# Reading a minibinder's interface on a phosphopantetheinyl transferase

The surface this binder covers is a stretch of β-sheet with largely nonpolar side chains, flanked by a short, leucine-rich helix. It belongs to a phosphopantetheinyl transferase from Allorhizobium ampelinum, and the sequence may be one domain of the protein. The 67-residue binder pairs two strands with the target's sheet and lays two helices alongside.

Target sequence: MGRGLLRTLLSERLKVPEQEIRFVYGPFGKPHLLDYNNNERIHFNVSNAEDVVAIAMSSTTRVGIDVERKKNESYEEIYPFVLSDRELHEVRGADPQLRGAAFISCWTRKEALVKAAGLSISSLATIELSNEQNRIQLCAADWDGTKHLRKFSAWDESLIAGFSVSIACDSARATVKSHRHCFKT

Starting binder: MEILVAIIIKSGGKSQLIAVFFDDDDDDDDDVEDIIRRIERLFDEFADNDEDDYDDFMARLLEFFSQ

Backbone model:
Amino acid sequence: MGRGLLRTLLSERLKVPEQEIRFVYGPFGKPHLLDYNNNERIHFNVSNAEDVVAIAMSSTTRVGIDVERKKNESYEEIYPFVLSDRELHEVRGADPQLRGAAFISCWTRKEALVKAAGLSISSLATIELSNEQNRIQLCAADWDGTKHLRKFSAWDESLIAGFSVSIACDSARATVKSHRHCFKT
Amino acid sequence: MEILVAIIIKSGGKSQLIAVFFDDDDDDDDDVEDIIRRIERLFDEFADNDEDDYDDFMARLLEFFSQ
């Protein structure tokens, strides 16, 4: 799936020349779309897992999304690279049969957060996911590489059986009303 | 508008779309219903193709969302 095709399709639908369609990438490759006739931005993020493709979009907030299949595997070798010291203690104390799923849930929330903030995965263990309101201050990278502190939220959604789906944004809201619709062909 | 999430599941020749809106202050549910109806139409067009043309679906969503 190439970005050249997406550029061509956007050119046709927005009625602008292809060379005027710009994807602006932050220092870690997160794209932003700049509209031809104004400076509005559409934030979006994509995640794939097996037969699932997920996209999150917003015109008002940075977004990140991550989808992963839940597994019983422990992943214990990588725990210190993803979990803070407190989270590591909690996961290692969990029921062994549920430990892998708990880790995956934490992993997907942190992945959504770093994607929303434009951070490297090397930042995962420094993020503390406990507790109060799921509001986390991160050093967010802008499309031009400048950095500033912003508050982010992340939460899980039970949208697909057997998968962990996490969404992150830099909105100040603690809880978002949702209107869920499910379609089948 | 706050956040739209679209999830596409393609398995066994069948396609499914899950669409979720996250809205912090909307006194007009008719706007949400109209948005969902238009996304449903876009998905119906996408599902008619056997190819993995996620780029086309994504471009249409981005076009719609940019208005």
């Amino acid at each position: 799936m190439g970005r050249g095709l997406l550029r061509t399709l956007l050119s046709e639908r927005l009625k602008v020349p292809e060379q005027e369609i710009r994807f602006v990438y932050g220092p870690f490759g997160k794209p932003h779309l700049l509209d031809y006739n104004n400076n509005e931005r559409i934030h979006f993020n994509v995640s794939n897992a097996e037969d699932v493709v997920a996209i999150a979009m917003s015109s008002t907030t940075r977004v990140g999304i991550d989808v992963e299949r839940k597994k019983n595997e422990s992943y214990e070798e990588i725990y210190p690279f993803v979990l803070s010291d407190r989270e590591l203690h909690e996961v290692r104390g969990a029921d062994p049969q549920l430990r892998g799923a708990a880790f995956i849930s934490c992993w997907t929330r942190k992945e959504a957060l770093v994607k929303a903030a434009g951070l490297s995965i090397s930042s995962l263990a420094t993020i503390e996911l406990s507790n109060e309101q799921n509001r986390i201050q991160l050093c967010a990278a802008d499309w031009d590489g400048t950095k500033h502190l912003r508050k982010f939220s992340a939460w899980d959604e039970s949208l697909i059986a057997g998968f962990s789906v996490s969404i992150a944004c830099d909105s100040a809201r603690a809880t978002v009303k949702s209107h869920r619709h499910c379609f089948k062909t | 508008m706050e956040i739209l999430v679209a999830i596409i599941i393609k398995s066994g020749g069948k396609s499914q779309l899950i669409a979720v809106f996250f809205d912090d202050d909307d006194d007009d549910d008719d706007d949400v219903e109209d948005i969902i109806r238009r996304i449903e139409r876009l998905f119906d067009e996408f599902a008619d193709n056997d190819e993995d043309d996620y780029d086309d679906f994504m471009a249409r969503l981005l076009e719609f969302f940019s208005q």

Every structure and every effect on binding here is computed, not measured. Each variant adds swaps to the binder and is compared with the baseline, the best design up to that point.

## The paired strands and their flanking helices

Is p.Ala19Val bad news for binding? No, the prediction is neutral. In the binder's second strand, alanine and valine make the same backbone hydrogen bond with the target's His181. That bond needs no particular side chain, which may explain the tolerance. The baseline stays.

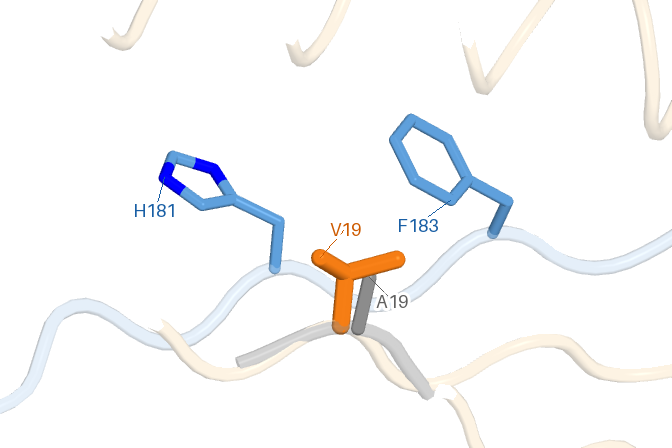
The p.Ala19Val swap near the target's His181 and Phe183, with the old side chain gray, the new one orange and target residues blue. Each close-up shows one of several predicted models, with close polar atoms joined by dashes; a bond that most other predictions lack is treated as absent in the text.

Does p.Ala6Trp weaken or strengthen the binder's grip? It greatly weakens the predicted grip. Ala6, in the binder's first strand, pairs its backbone with the target's Ile55, and with tryptophan no reliable bound arrangement emerges. The large ring probably finds no room where a methyl group sat.

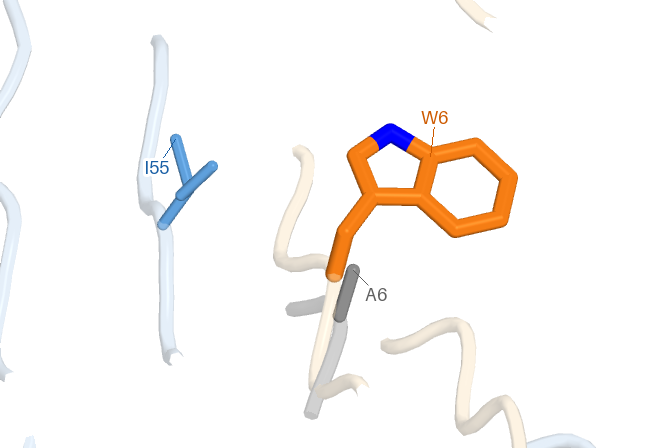
The p.Ala6Trp swap beside the target's Ile55.

With p.Leu42Ile, does the binder become less sticky? No, it is predicted to be about equally sticky. This position in the binder's first helix has no lasting contact with the target before or after, so rebranching its side chain plausibly matters little. The swap is not kept.

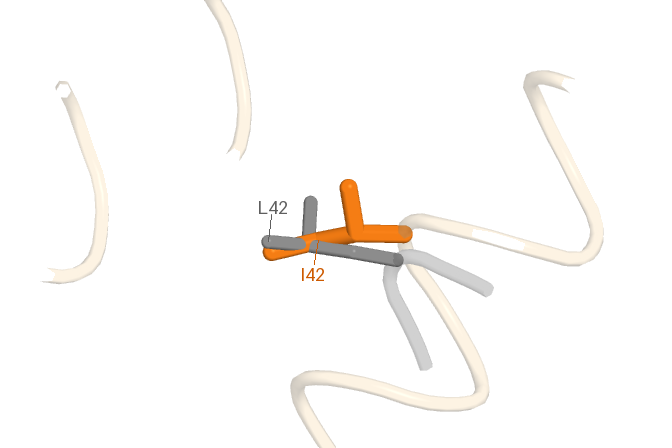
The p.Leu42Ile swap, with no target residue close enough to draw.

Would passing over p.Ser15His, p.Leu17Tyr and p.Tyr54Trp, made together, mean missing a better binder? No, predicted binding falls sharply. In the baseline's second strand, Ser15 hydrogen-bonds to the target's Thr185 and Leu17 pairs with and rests on its Phe183, while the binder's loop residue Tyr54 leans on the target's Val53. The variant cannot be placed with confidence. All three side chains grow, so crowding is possible, but none can be singled out.

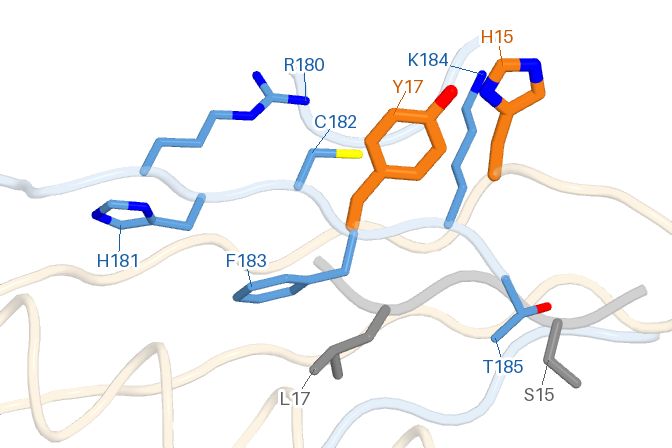
The p.Leu17Tyr and p.Ser15His swaps near the target's Arg180 to Thr185, with the variant laid onto the earlier design's pose.

Is the combination of p.Ala6Lys, p.Asp55Met and p.Leu61Gln bad news? Yes, modelled binding suffers badly, and no dependable complex forms. Ala6 pairs with the target's Ile55 in the baseline, while Asp55 and Leu61, in the binder's second helix, touch the target's Leu6 and Met57 respectively. A charged lysine and a polar glutamine seem ill suited to such oily neighbors. Position 6 may again lack room, though either companion swap could contribute.

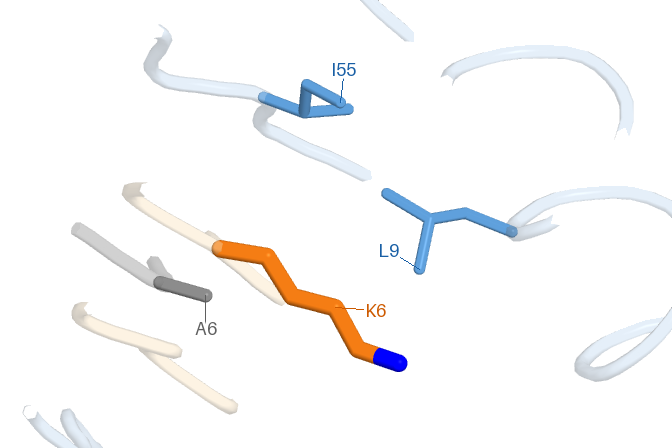
The p.Ala6Lys swap near the target's Leu9 and Ile55.

## The second helix and the sheet beside it

Do p.Lys10Arg, p.Ala47Val and p.Leu62Ala together weaken or strengthen the grip? They strengthen it in the prediction, and all three enter the baseline. Arg10 keeps lysine's backbone bond to the target's Asp51, while Val47 gives up alanine's contact with the target's Thr185. The binder's Leu62 lay against the target's Leu10, Ile42, Phe44 and Met57, whereas alanine only grazes Ile42 and Met57.

Those losses hardly explain a gain. Elsewhere, though, the binder's second strand realigns, with Ile18 reaching the target's Ile160 and Asp24 pairing with its Lys177. The whole binder may sit better, but no single swap can claim the credit.

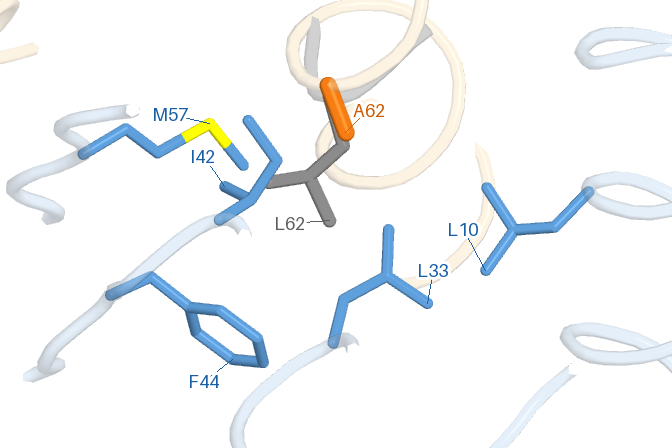
The p.Leu62Ala swap amid the target's Leu10, Leu33, Ile42, Phe44 and Met57.

With p.Ile3Phe, p.Ile8Trp and p.Ala19His, does the binder become less sticky? Yes, far less by prediction, with no trustworthy placement on the target. In the baseline, the binder's Ile3 contacts the target's Thr61 and Cys169, its Ile8 pairs with the target's Val53, and its Ala19 now nestles against the target's Leu159 and Cys182. Three new rings may overfill the paired strands.

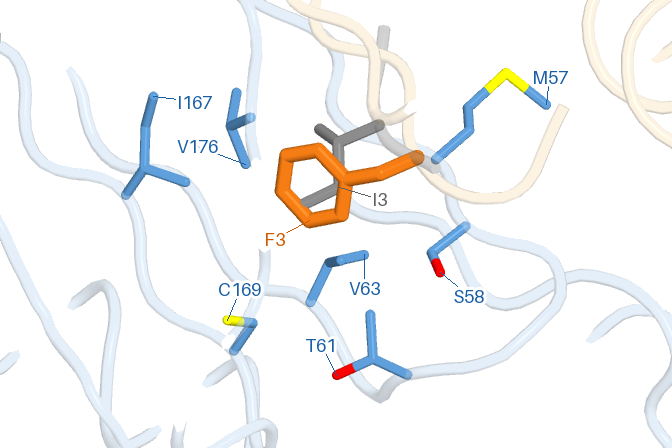
The p.Ile3Phe swap near the target's Thr61, Val63, Ile167 and Cys169.

Would skipping the trio p.Ile8Val, p.Val32Leu and p.Ala62Phe cost us a better binder? No, expected binding declines. The binder's Val8 retains the backbone bond to the target's Val53, and its Leu32 still rests on the target's His179. Phe62 reaches much further than alanine, covering the target's Leu10, Leu33, Ile42, Phe44 and Met57, while the binder's Ile18 loses the target's Ile160 and Phe183. Bulk at position 62 may disturb the fit elsewhere, although this variant does not isolate it.

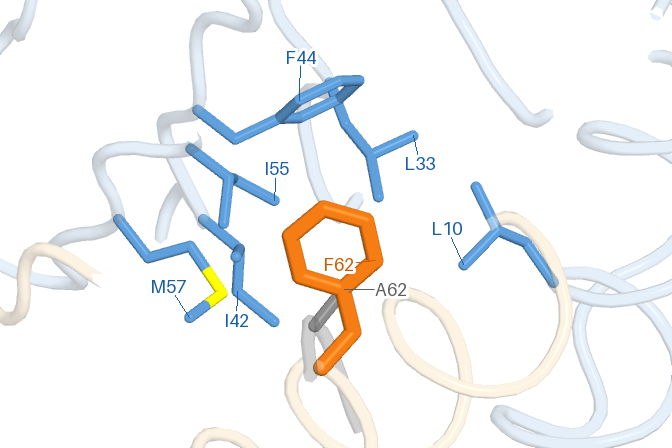
The p.Ala62Phe swap among the target's Leu10, Leu33, Ile42, Phe44, Ile55 and Met57.

Is p.Phe65Met bad news for binding? No, it is good news: predicted binding rises, and the swap joins the baseline. Near the end of the binder's second helix, phenylalanine touched the target's Met57 and Ser58, while methionine touches only Ser58. Contacts alone do not explain the gain. A slim, flexible side chain may settle here more easily than a rigid ring.

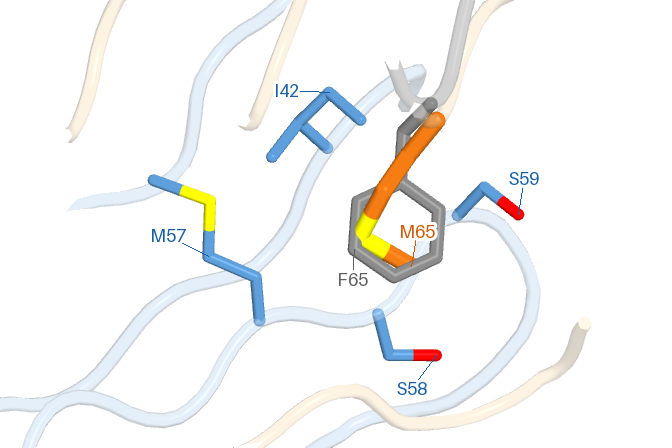
The p.Phe65Met swap near the target's Ile42, Met57, Ser58 and Ser59.

## The strands and the face they cover

Do p.Glu2Ile, p.Ile8Val and p.Phe21Pro together weaken or strengthen the grip? They weaken the modelled grip severely, and the binder shifts position. Its Ile2 keeps a backbone bond to the target's Ser58 but trades glutamate's hydrogen bond with Ser171 for contact with Ala174. The binder's Val8 still pairs with the target's Val53. Phe21 was spread across the target's Trp155, Glu157, Leu159, Ile167 and Ser178, whereas proline merely brushes its Val176. That vacated patch is a likely cause.

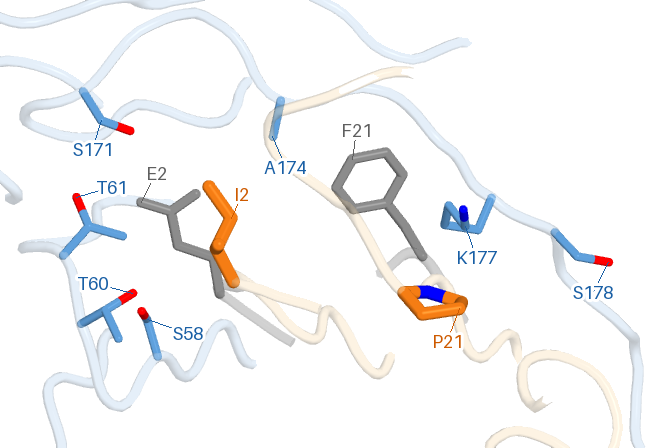
The p.Glu2Ile and p.Phe21Pro swaps with the target's Ser58, Ser171, Ala174 and Ser178 among their neighbors.

With p.Phe21Pro alone, does the binder become less sticky? Yes, the prediction is plainly worse. Proline touches and backbone-bonds to the target's Ser178 but abandons the rest of the ring's patch. It also lacks a backbone NH and fits strands poorly, so both packing and geometry may suffer. The drop is smaller than with the previous trio, suggesting that the other swaps add to the damage there.

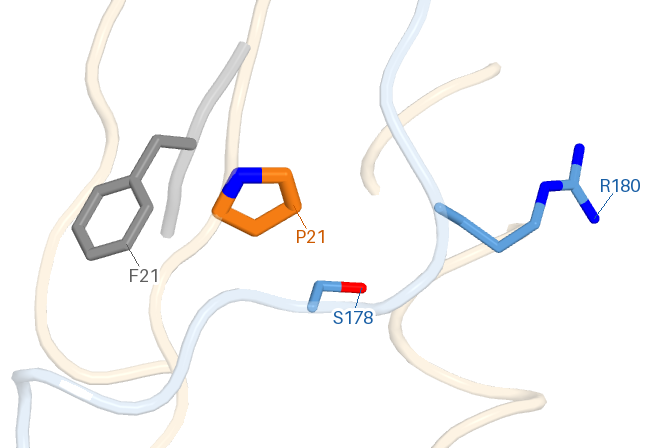
The p.Phe21Pro swap near the target's Ser178 and Arg180, with the old binder laid onto the new pose.

Would leaving out the set p.Ile7Glu, p.Val32Thr and p.Asp55Leu mean missing a better binder? No, computed binding falls steeply, and no convincing complex appears. In the baseline, the binder's Ile7 lies on the target's Ala54, Leu159 and Ile160, its Val32 on the target's His179, and its Asp55 on the target's Leu5 and Leu6. Burying glutamate's charge among nonpolar side chains is the most obvious suspect, though it is not tested alone.

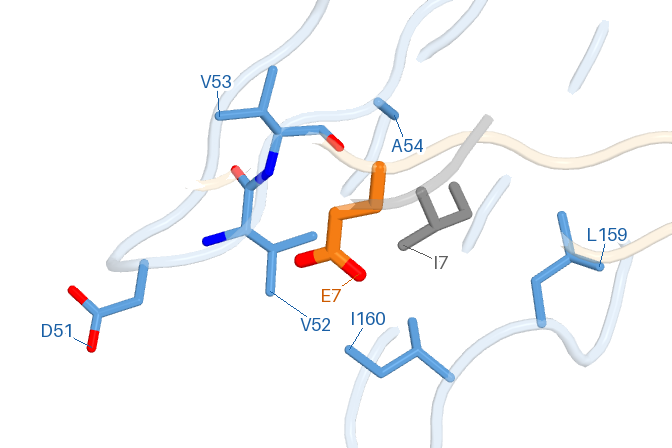
The p.Ile7Glu swap near the target's Ala54, Leu159 and Ile160, with the variant laid onto the earlier design's pose.

Are p.Ile7Phe, p.Asp27Glu and p.Asp56Asn bad news together? Yes, predicted binding suffers greatly, and the binder moves. Its Phe7 keeps isoleucine's partners and adds the target's Ile65 and Val165. But its Glu27 loses aspartate's salt bridge to the target's Lys177, and its Asn56 loses both the bridge to the target's Arg13 and the contact with Leu9. The ring may act as a wedge, the lost charge pairs may matter, or both.

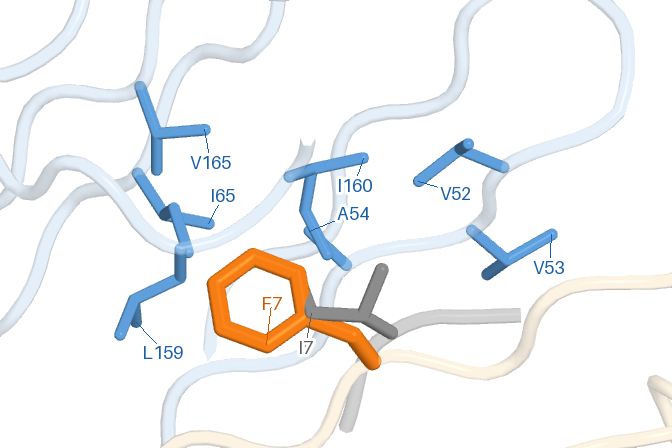
The p.Ile7Phe swap among the target's Ala54, Ile65, Leu159, Ile160 and Val165.

Does p.Glu2Ile alone weaken or strengthen the grip? Neither: the predicted grip is essentially unchanged, and the baseline stays. Isoleucine preserves the backbone bond to the target's Ser58 and exchanges the Ser171 hydrogen bond for packing against its Thr61, Arg173 and Ala174, apparently an even trade. The binder's Ile18 loses the target's Ile160 and Phe183 here too, so that loss alone need not signal a poorer design.

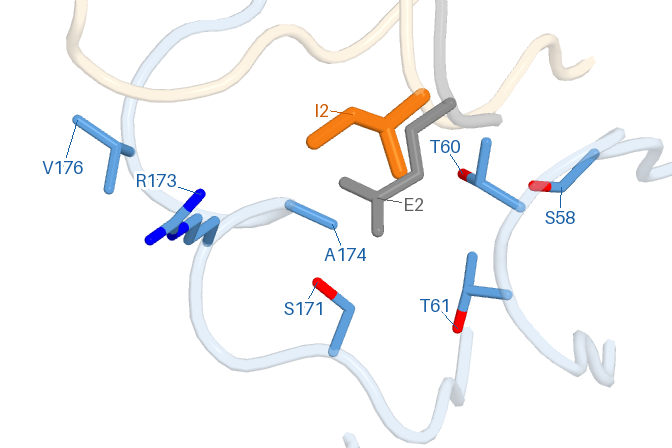
The p.Glu2Ile swap near the target's Ser58, Thr61, Ser171, Arg173 and Ala174.

## The helix contact and the strand edges

With p.Met58Ile, does the binder become less sticky? No, it is predicted to become stickier, and the swap is carried forward. In the binder's second helix, methionine touched the target's Leu6, Ile55 and Met57. Isoleucine keeps the first two and exchanges Met57 for Phe44. Its compact, branched shape probably suits this nonpolar hollow between the target's helix and sheet.

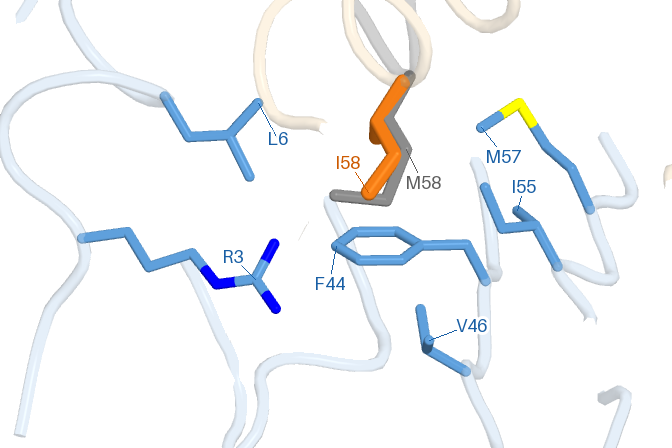
The p.Met58Ile swap near the target's Leu6, Phe44, Ile55 and Met57.

Would setting aside p.Leu4Thr, p.Val20Tyr and p.Asp24Thr as a group mean missing a better binder? No, expected binding drops sharply. The original residues make backbone bonds to the target's Met57, His181 and Lys177 respectively, and all three bonds vanish as the binder shifts. Its Thr4 instead hydrogen-bonds to the target's Ser58, Tyr20 to the target's Glu157, and Thr24 only skims the target's Arg173. These new contacts seem a poor substitute for the original strand pairing.

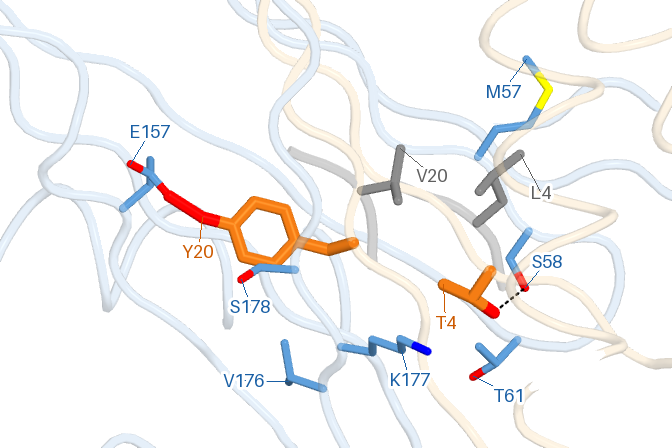
The p.Val20Tyr and p.Leu4Thr swaps near the target's Met57, Ser58, Glu157 and Ser178, with the old binder laid onto the new pose.

## The assembled interface

The best design carries p.Lys10Arg, p.Ala47Val, p.Met58Ile, p.Leu62Ala and p.Phe65Met. It is predicted to bind far better than the starting design, with a confidently modelled interface.

Final binder: MEILVAIIIRSGGKSQLIAVFFDDDDDDDDDVEDIIRRIERLFDEFVDNDEDDYDDFIARLAEFMSQ

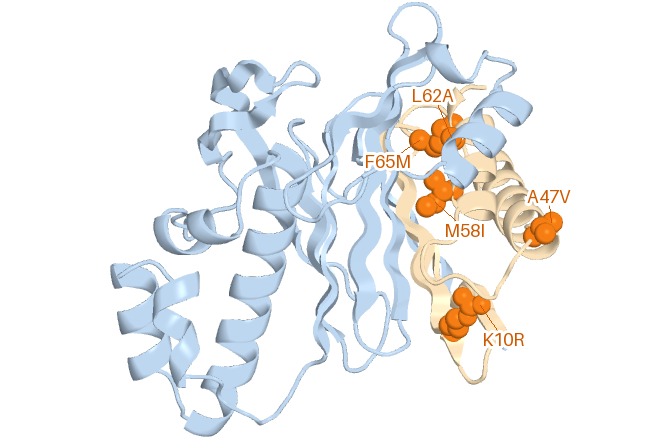
The whole final complex, with the target pale blue, the binder pale orange and side chains that differ from the start as orange spheres.

What does this target want from a binder? The predictions favor continuous strand pairing: binder positions 4, 6, 8 and 10 with the target's Met57, Ile55, Val53 and Asp51, and binder positions 18, 20, 22 and 24 with its Phe183, His181, His179 and Lys177. They favor alanine at binder position 6, medium aliphatic side chains at 3, 5 and 7, and phenylalanine at 21 over the patch around the target's Trp155. In the binder's second helix they favor isoleucine at 58, methionine at 65 and, less certainly, a small residue at 62. Binder positions 2 and 42 each tolerate isoleucine.

The predictions argue against tryptophan at 6 and proline at 21. Grouped swaps also caution against burying charges or crowding the strands with rings. Here, a side chain that touches more of the target does not necessarily improve predicted binding.